Engineering an antibody Fv against a bacterial glutaredoxin

The target is a glutaredoxin from Spirochaetales, possibly one domain of a larger protein.

Target sequence: MSVTLILNGGIKSCCSVTPTEVVKNSVRSWLPEEVELKVIDITNEPYELSGLAATAEKYFKEKVYPLVYVKDQLAMIGGVPNKKELLGMVKGEIEFGITEKDIVEAAKSLGYAE

The binder is an antibody Fv with a heavy chain (HC) and a light chain (LC).

Starting design: VH: QVQLQQPGTDLVKPGASVKLSCKASGYYKTFPFLHWVKQRPGQGLEWIGNILIQLELSNQNEKFKNKATLTVDKSSSTAYMHLSSLTSEDSAVYYCAILRLGVTYWGQGTTLTVSS VL: DIVMTQSQKFMSTSVGDRVSVTCKASQNYEPRLAWYQQKPGQSPKALIYSLSTRASGVPDRFTGSGSGTDFTLTISDVQSEDLTEYFCEQGGYRHLTFGGGTKLEIK

Computed backbone of the complex, before any changes:
């Protein structure tokens, strides 16, 4: 069981930035020890998005960060789930999944695609 | 599964501003556009705009661009609509809704009364 | 933007009748058309989506049809609880547009 976070310099809000190490420590504290946590900050190391994440980045650029994977499946873009949601996804109690149709329809609705 | 909670009523004076809220829960599978819809007494539904909660990106009906401002607090999954310079024409029920293919969820609506 | 027009604001019918509520789009519109029911003091309830697909729990007396710019919600064997208001809606990519509504009343 694994959780992967891909960040672009932490979690940014209008007035502050939560540094990547703070995010990592918080999420580590939520997850059982048997759950592997991998955190990648693309400002610190090269990383190329693929699949659905690359499609989302094409339309939404940097707004796709942070990206969250649970069991190697893209679970969320643009934010980190809260503790309850993430644990639910890990335990299989919350269904998750983003489809290409979701991404394309959102892009069309926002005027980024035709 | 998805639930949208809105306050039931609000009474305000002309010229004031108000911030209406819509708390979403049970969302976990897709990009939800949260829509705001106005309904004046005895009249139809008028779309104000929407916001894509996860990316904080929004569309708005041009008629409302100077009336309504849409925001979201992602941590509490709460959408807000700020209405400014209130007049009696703003007296209406305001719904939030998540409109997914085949499944729709509507809040119970907030009844806003603008009265002197 | 697509304007949705419901030309009849009121329609009279009787329990047991067959009634058709019409909706016209200002330009050719296809697979995203929806129909909603709204009772007084309540939120809208989805009846039909994607032109002709009934939402979960909707009785089969409600049917949606149409093509091009002309769309119809048909209610067969009208029940007393059906005497309320109906809206069409286009589910566009950038903008949602509703029809003005049609109230079904007792004859």
């Amino acid at each position: 069981m694994s959780v992967t976070l891909i960040l672009n310099g932490g979690i940014k809000s209008c007035c502050s930035v939560t540094p990547t190490e703070v995010v990592k420590n918080s999420v580590r504290s939520w997850l059982p020890e048997e759950v592997e946590l991998k955190v990648i900050d693309i400002t610190n190391e090269p990383y190329e998005l693929s699949g659905l994440a690359a499609t989302a980045e094409k339309y939404f650029k940097e707004k796709v960060y942070p990206l969250v994977y649970v069991k190697d499946q893209l679970a969320m873009i643009g934010g980190v789930p809260n503790k309850k949601e993430l644990l639910g996804m890990v335990k299989g109690e919350i269904e998750f999944g983003i489809t290409e149709k979701d991404i394309v329809e959102a892009a069309k609705s926002l005027g980024y695609a035709e | 599964q998805v639930q949208l909670q809105q306050p039931g009523t609000d009474l305000v004076k002309p010229g004031a501003s108000v911030k209406l809220s819509c708390k979403a829960s049970g969302y976990y599978k897709t990009f939800p556009f949260l829509h705001w819809v106005k309904q004046r007494p005895g009249q139809g539904l008028e779309w104000i705009g929407n916001i894509l909660i996860q990316l904080e990106l929004s569309n708005q009906n041009e008629k409302f661009k100077n009336k309504a401002t849409l925001t979201v607090d992602k941590s509490s999954s709460t959408a807000y609509m700020h209405l400014s310079s209130l007049t009696s024409e703003d007296s209406a029920v305001y719904y939030c809704a998540i409109l997914r293919l085949g499944v729709t969820y509507w809040g119970q609506g907030t009844t806003l009364t603008v009265s002197s | 933007d697509i304007v949705m027009t419901q030309s009849q604001k009121f329609m009279s019918t009787s329990v047991g009748d067959r009634v058709s509520v019409t909706c016209k789009a200002s330009q050719n519109y296809e697979p995203r058309l929806a129909w909603y029911q709204q009772k007084p003091g309540q939120s809208p309830k989805a009846l039909i989506y994607s032109l002709s697909t009934r939402a979960s729990g909707v009785p089969d007396r409600f049917t949606g049809s149409g093509s091009g710019t002309d769309f119809t919600l048909t209610i067969s064997d009208v029940q007393s609880e059906d005497l309320t208001e109906y809206f069409c809606e286009q589910g566009g990519y950038r903008h949602l547009t509703f029809g003005g509504g049609t109230k079904l009343e007792i004859k």

The site centres on a helix near the target's C-terminus, running through D102, I103, E105, A106, S109 and L110. Around it lie F60 and K63 on another helix, a strand carrying I77, and a loop containing I94 and E95. Binder residues are prefixed HC or LC and numbered sequentially along each chain; unprefixed residues belong to the target.

All structures and binding outcomes here are computed, and none is measured. Each step mutates the incumbent, the best design so far, and is judged against it.

The first step, HC K29Y in CDR-H1, essentially leaves predicted binding where it is. The lysine rests against E95 and forms a salt bridge with it, whereas the tyrosine only grazes G97. The ion pair appears dispensable, as solvent-exposed ones often are, and the starting design stays.

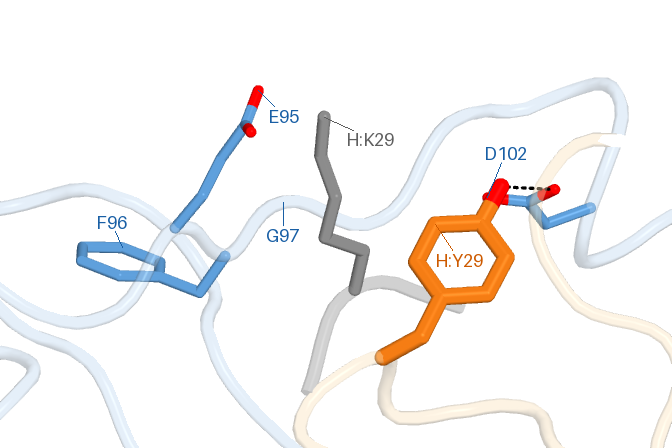
HC K29Y near target E95, F96 and G97, with the old side chain gray, the new one orange and target residues blue. These views use one predicted model apiece and draw its polar contacts as dashes; the text follows the consensus of the predictions, so the two can differ.

Introduced into CDR-H2, HC Q54N conserves the predicted affinity. Glutamine brushes M76, I77 and G78; the shorter asparagine hydrogen-bonds to the I77 backbone and lies against G78. The new bond may merely replace one with water, and the mutation is not kept.

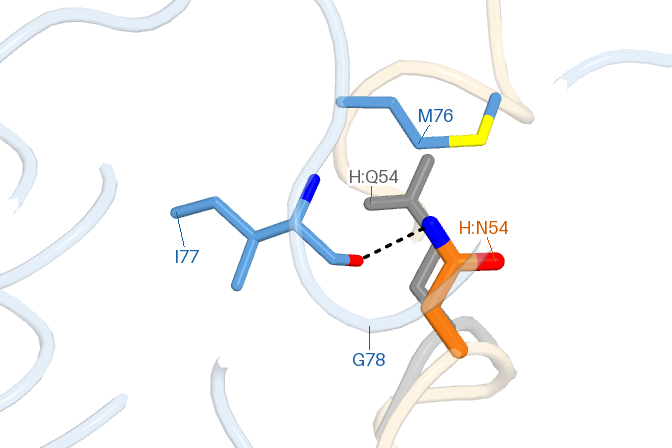
HC Q54N beside target M76, I77 and G78.

Against the incumbent, HC F33Y in CDR-H1 is computed to be worse. Phenylalanine covers A106, S109 and L110 on the helix, but tyrosine retains only a glancing contact with S109, and HC K29 loses E95. The added hydroxyl probably fits poorly against this largely nonpolar face.

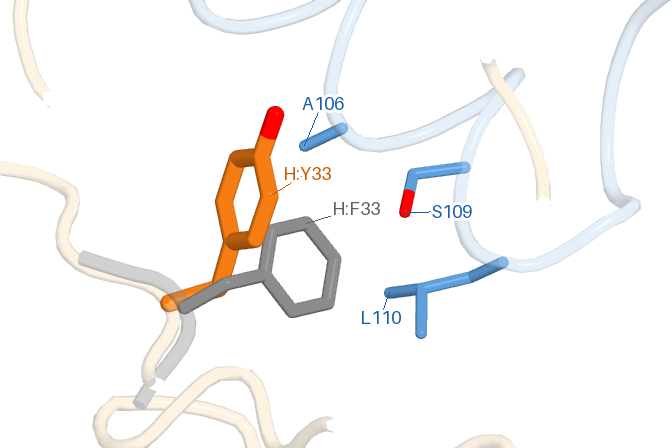
HC F33Y with target A106, S109 and L110.

For HC Y28M, also in CDR-H1, predicted binding is higher. The tyrosine leans on I94, while the methionine makes no lasting contact, and LC R94 lets go of S109 as well. These losses do not explain the gain, which might arise from the loop's own conformation. This variant becomes the incumbent.

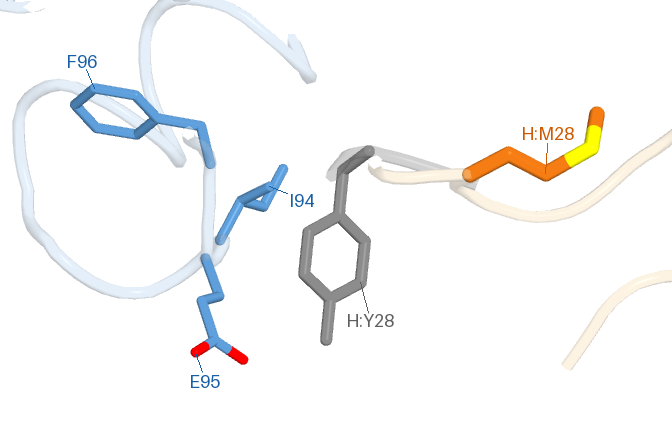
HC Y28M near target I94, E95 and F96.

Modelled binding after HC L52I in CDR-H2 is weaker. Leucine just reaches A106 and L110, and isoleucine sits firmly against both, but HC F33 loses its hold on L110. The branched side chain may gain its contacts at the expense of a better-placed neighbour, so leucine stays.

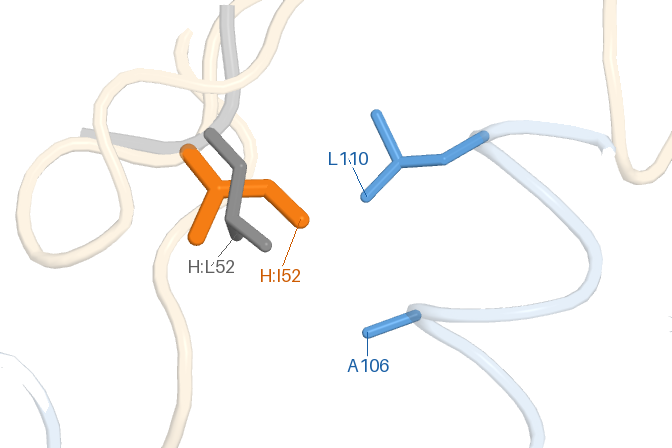
HC L52I with target A106 and L110.

Three CDR-H2 mutations together, HC L52F/Q54M/L57Y, push predicted binding sharply downward. HC F52 now engages F60, A106 and L110. HC M54 trades the incumbent glutamine's hydrogen bond to the I77 backbone for nonpolar contact with M76, I77 and I98. Elsewhere, HC R100 pairs with D102 and LC R94 returns to S109.

Against these gains, HC Y57 keeps only L110, where leucine also meets F60, K63 and Y112. Two new rings may crowd the loop, although no single mutation can be blamed. The set is discarded.

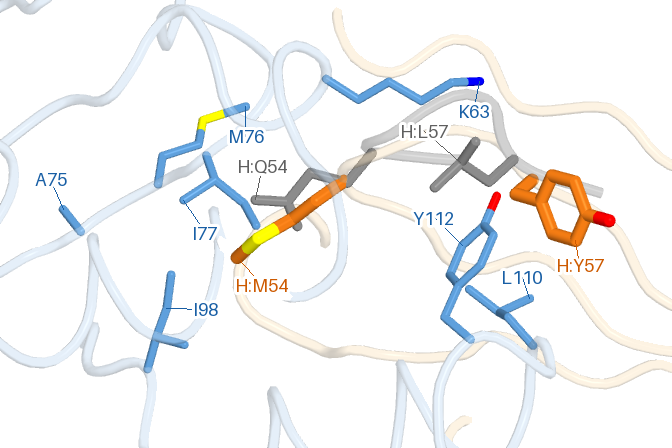
HC L57Y and Q54M among target K63, M76, I77, I98, L110 and Y112.

Placed in CDR-H1, HC Y27K compromises the predicted affinity. The tyrosine lies on M89 and I94, a nonpolar patch on which lysine finds no stable purchase. HC K29 also loses E95, and HC F31 loses I98. The ring plausibly anchors this end of the loop, and it is retained.

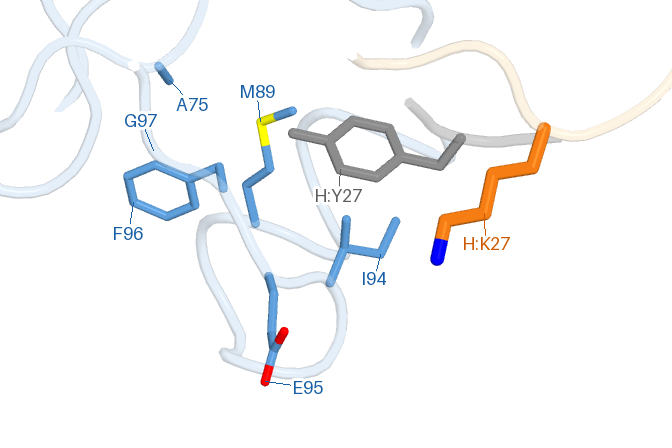
HC Y27K near target M89, I94 and E95.

Compared with the incumbent, HC L57W is predicted to be far worse. Leucine nestles among F60, K63, L110 and Y112, whereas the tryptophan variant cannot be placed reliably on the target at all. No new contacts can be read, but the indole is probably the wrong size and shape for this space.

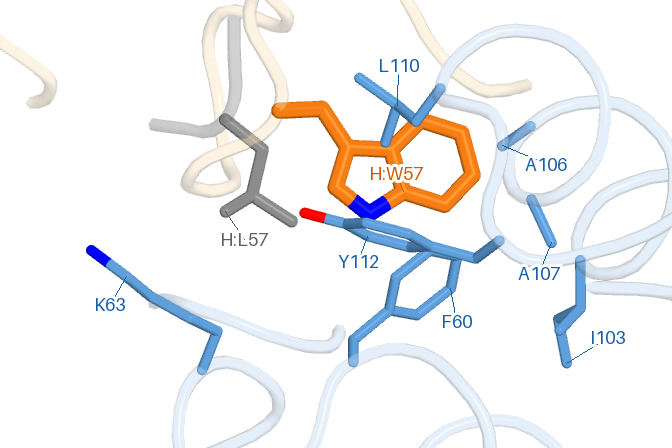
HC L57W laid onto the earlier design's pose, with target F60, K63, L110 and Y112.

For HC F31G/L55H/L57S, computed binding is much lower, and again no trustworthy complex emerges. In the incumbent, HC F31 contacts I77, I98, D102, I103 and A106, HC L55 lies on F60 and I77, and HC L57 adjoins F60 and L110. Glycine removes a side chain, while histidine and serine bring polarity. Together they likely strip out the hydrophobic centre of the interface, though their separate shares are unknown.

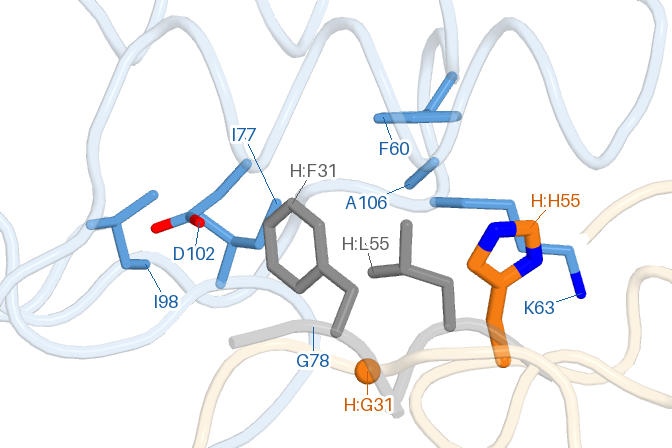
HC L55H and F31G laid onto the earlier design's pose, with target F60, I77, D102 and A106.

Predicted binding after HC L57I is weaker. Isoleucine holds K63 and L110 but gives up F60 and Y112; HC K29 also slips off E95, and LC Y93 off E105. Since the two isomers match in size and differ in branching, this position seems to select for shape as well as hydrophobicity. The incumbent is unchanged.

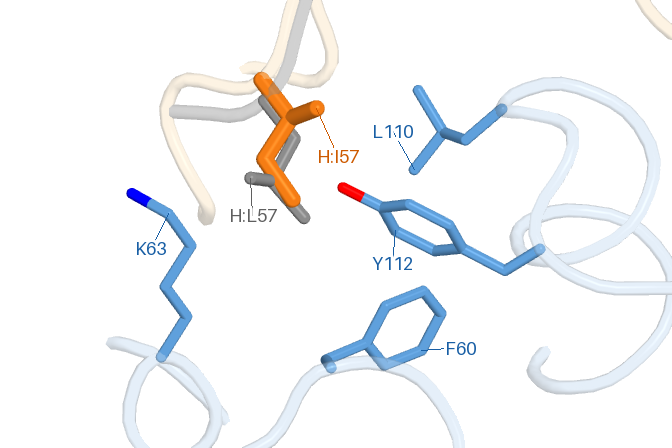
HC L57I with target F60, K63, L110 and Y112.

Combining HC F31L with LC G92N/L96N in CDR-L3 moves predicted binding upward. Leucine preserves the phenylalanine's contacts with I77, D102, I103 and A106, dropping only I98. Neither light-chain position touches the target steadily, before or after. Nearby, LC R94 gains L110, while LC Y93 loses E105 and its backbone hydrogen bond to S109.

The benefit could come from a better fit at HC 31, a reshaped CDR-L3, or both, and the step cannot separate them. All three mutations pass into the new incumbent.

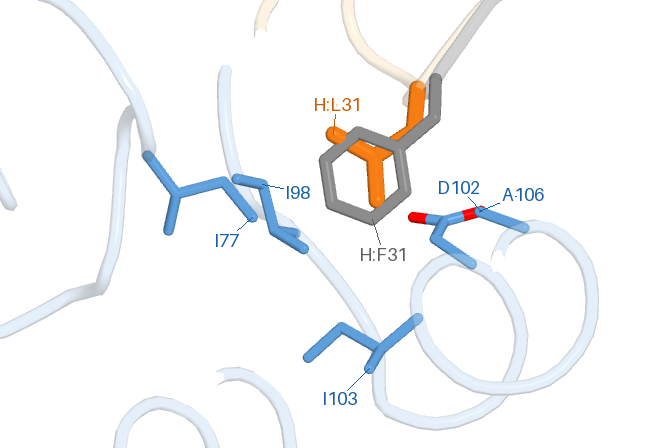
HC F31L with target I77, I98, D102, I103 and A106.

Introducing LC Y93S into CDR-L3 gives much the same predicted affinity. The tyrosine rests on S109, and the serine instead hydrogen-bonds to the K108 backbone. A small polar contact apparently serves as well as a ring here. With no gain, tyrosine stays.

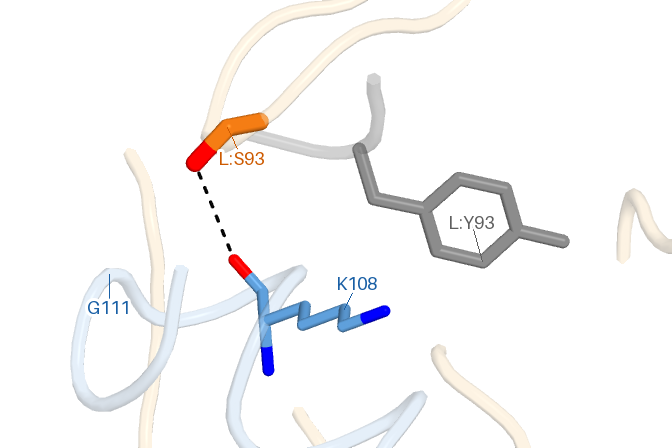
LC Y93S near target K108 and G111, with the old binder laid onto the new pose.

Relative to the incumbent, HC L55F in CDR-H2 is modelled as worse. Phenylalanine keeps the leucine's partners, F60 and I77, and adds K63 and G78. HC L52 gains L110 and HC L57 gains Y112, while LC R94 loses L110. The contacts alone do not account for the decline; perhaps the ring shifts the binder into a less comfortable fit.

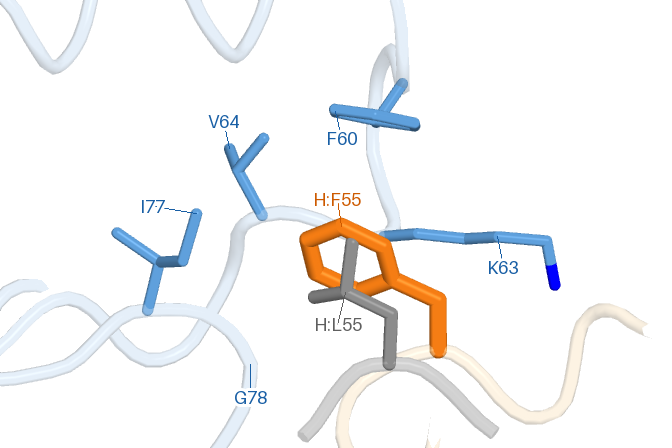
HC L55F with target F60, K63, I77 and G78.

For HC P32V in CDR-H1, predicted binding is steady. Neither residue makes a persistent target contact. At a distance, LC R32 forms a salt bridge with E105 and LC R94 leaves L110. The loop does not seem to need proline's rigidity, but valine offers no advantage and is not adopted.

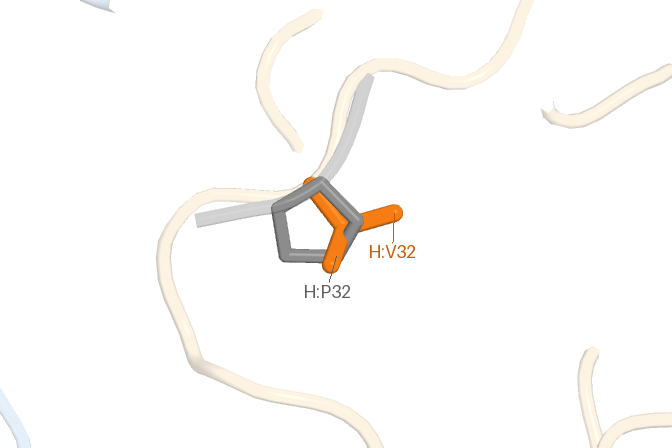
HC P32V, with no target residue close enough to be drawn.

Computed binding after LC R32K in CDR-L1 is about the same. The positive charge is conserved, and neither side chain holds the target steadily in this comparison. The arginine's salt bridge to E105 comes and goes between models, which suggests a minor role. Arginine remains.

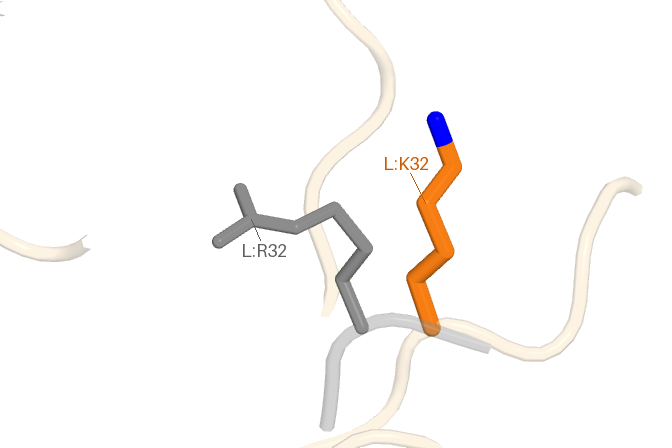
LC R32K, with no target residue near enough to show.

In CDR-H2, HC I53L pushes predicted binding upward. Neither isomer has a stable target contact, so the contacts offer no explanation. Leucine may better support the loop that presents HC L55 and HC L57. The variant takes over as incumbent.

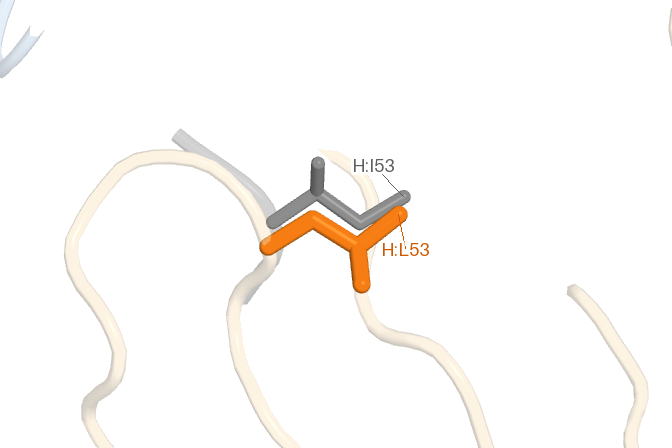
HC I53L, with no target residue within drawing range.

Introduced together into CDR-H1, HC T30Y/L31F/F33G severely compromise the predicted affinity. HC Y30 touches D102 as threonine does. The restored HC F31 keeps I77, I103 and A106 and exchanges D102 for F60. HC G33 abandons A106, S109 and L110 altogether, while LC Y93 loses S109 and LC R94 loses L110.

New hydrogen bonds from HC Y27 to the A75 backbone and from HC N50 to S109, and contact between HC Y27 and M76, do not compensate. Loss of the HC F33 ring is a plausible cause, given the earlier result with tyrosine, but this step does not isolate it. The set is dropped.

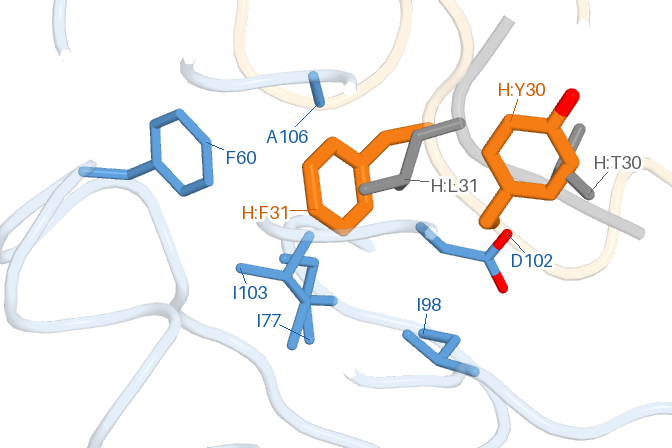
HC L31F and T30Y with target F60, I77, D102, I103 and A106.

The best design overall carries HC Y28M/F31L/I53L and LC G92N/L96N. Its interface is modelled with confidence, and it is predicted to bind far better than the starting design.

Final design: VH: QVQLQQPGTDLVKPGASVKLSCKASGYMKTLPFLHWVKQRPGQGLEWIGNILLQLELSNQNEKFKNKATLTVDKSSSTAYMHLSSLTSEDSAVYYCAILRLGVTYWGQGTTLTVSS VL: DIVMTQSQKFMSTSVGDRVSVTCKASQNYEPRLAWYQQKPGQSPKALIYSLSTRASGVPDRFTGSGSGTDFTLTISDVQSEDLTEYFCEQGNYRHNTFGGGTKLEIK

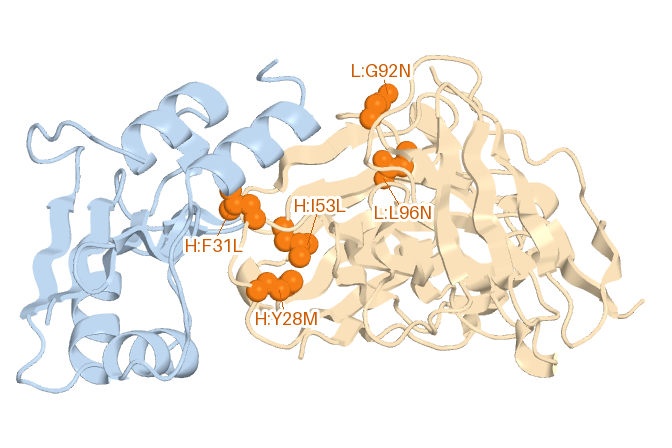
The final complex, with the target pale blue, the binder pale orange and side chains that differ from the start as orange spheres.

For this target, the predictions favor a closely fitted hydrophobic centre. HC 33 suits phenylalanine, spread over A106, S109 and L110. HC 31 takes leucine or phenylalanine against I77, I103 and A106, with leucine in the best design. Leucine is preferred at HC 55, facing F60 and I77, and at HC 57, facing K63 and L110, as well as at neighbouring HC 52. To one side, tyrosine at HC 27 covers E85, M89 and I94.

The polar rim appears more forgiving. HC N59 and HC K74 hydrogen-bond to the backbones of S109 and G78, though neither is varied here, while HC 29, HC 54, LC 32 and LC 93 each tolerate the substitution tried alone. Positions with no steady target contact also deserve attention, since methionine at HC 28 and leucine at HC 53 each improve predicted binding.

The predictions disfavor aromatic bulk at HC 55 or HC 57, isoleucine at HC 52 or HC 57, a hydroxyl on the HC 33 ring, lysine at HC 27, and combinations that put glycine or polar residues in the centre. Extra contacts are a poor guide by themselves: the favored side chains seem to be those that fit without displacing their neighbours.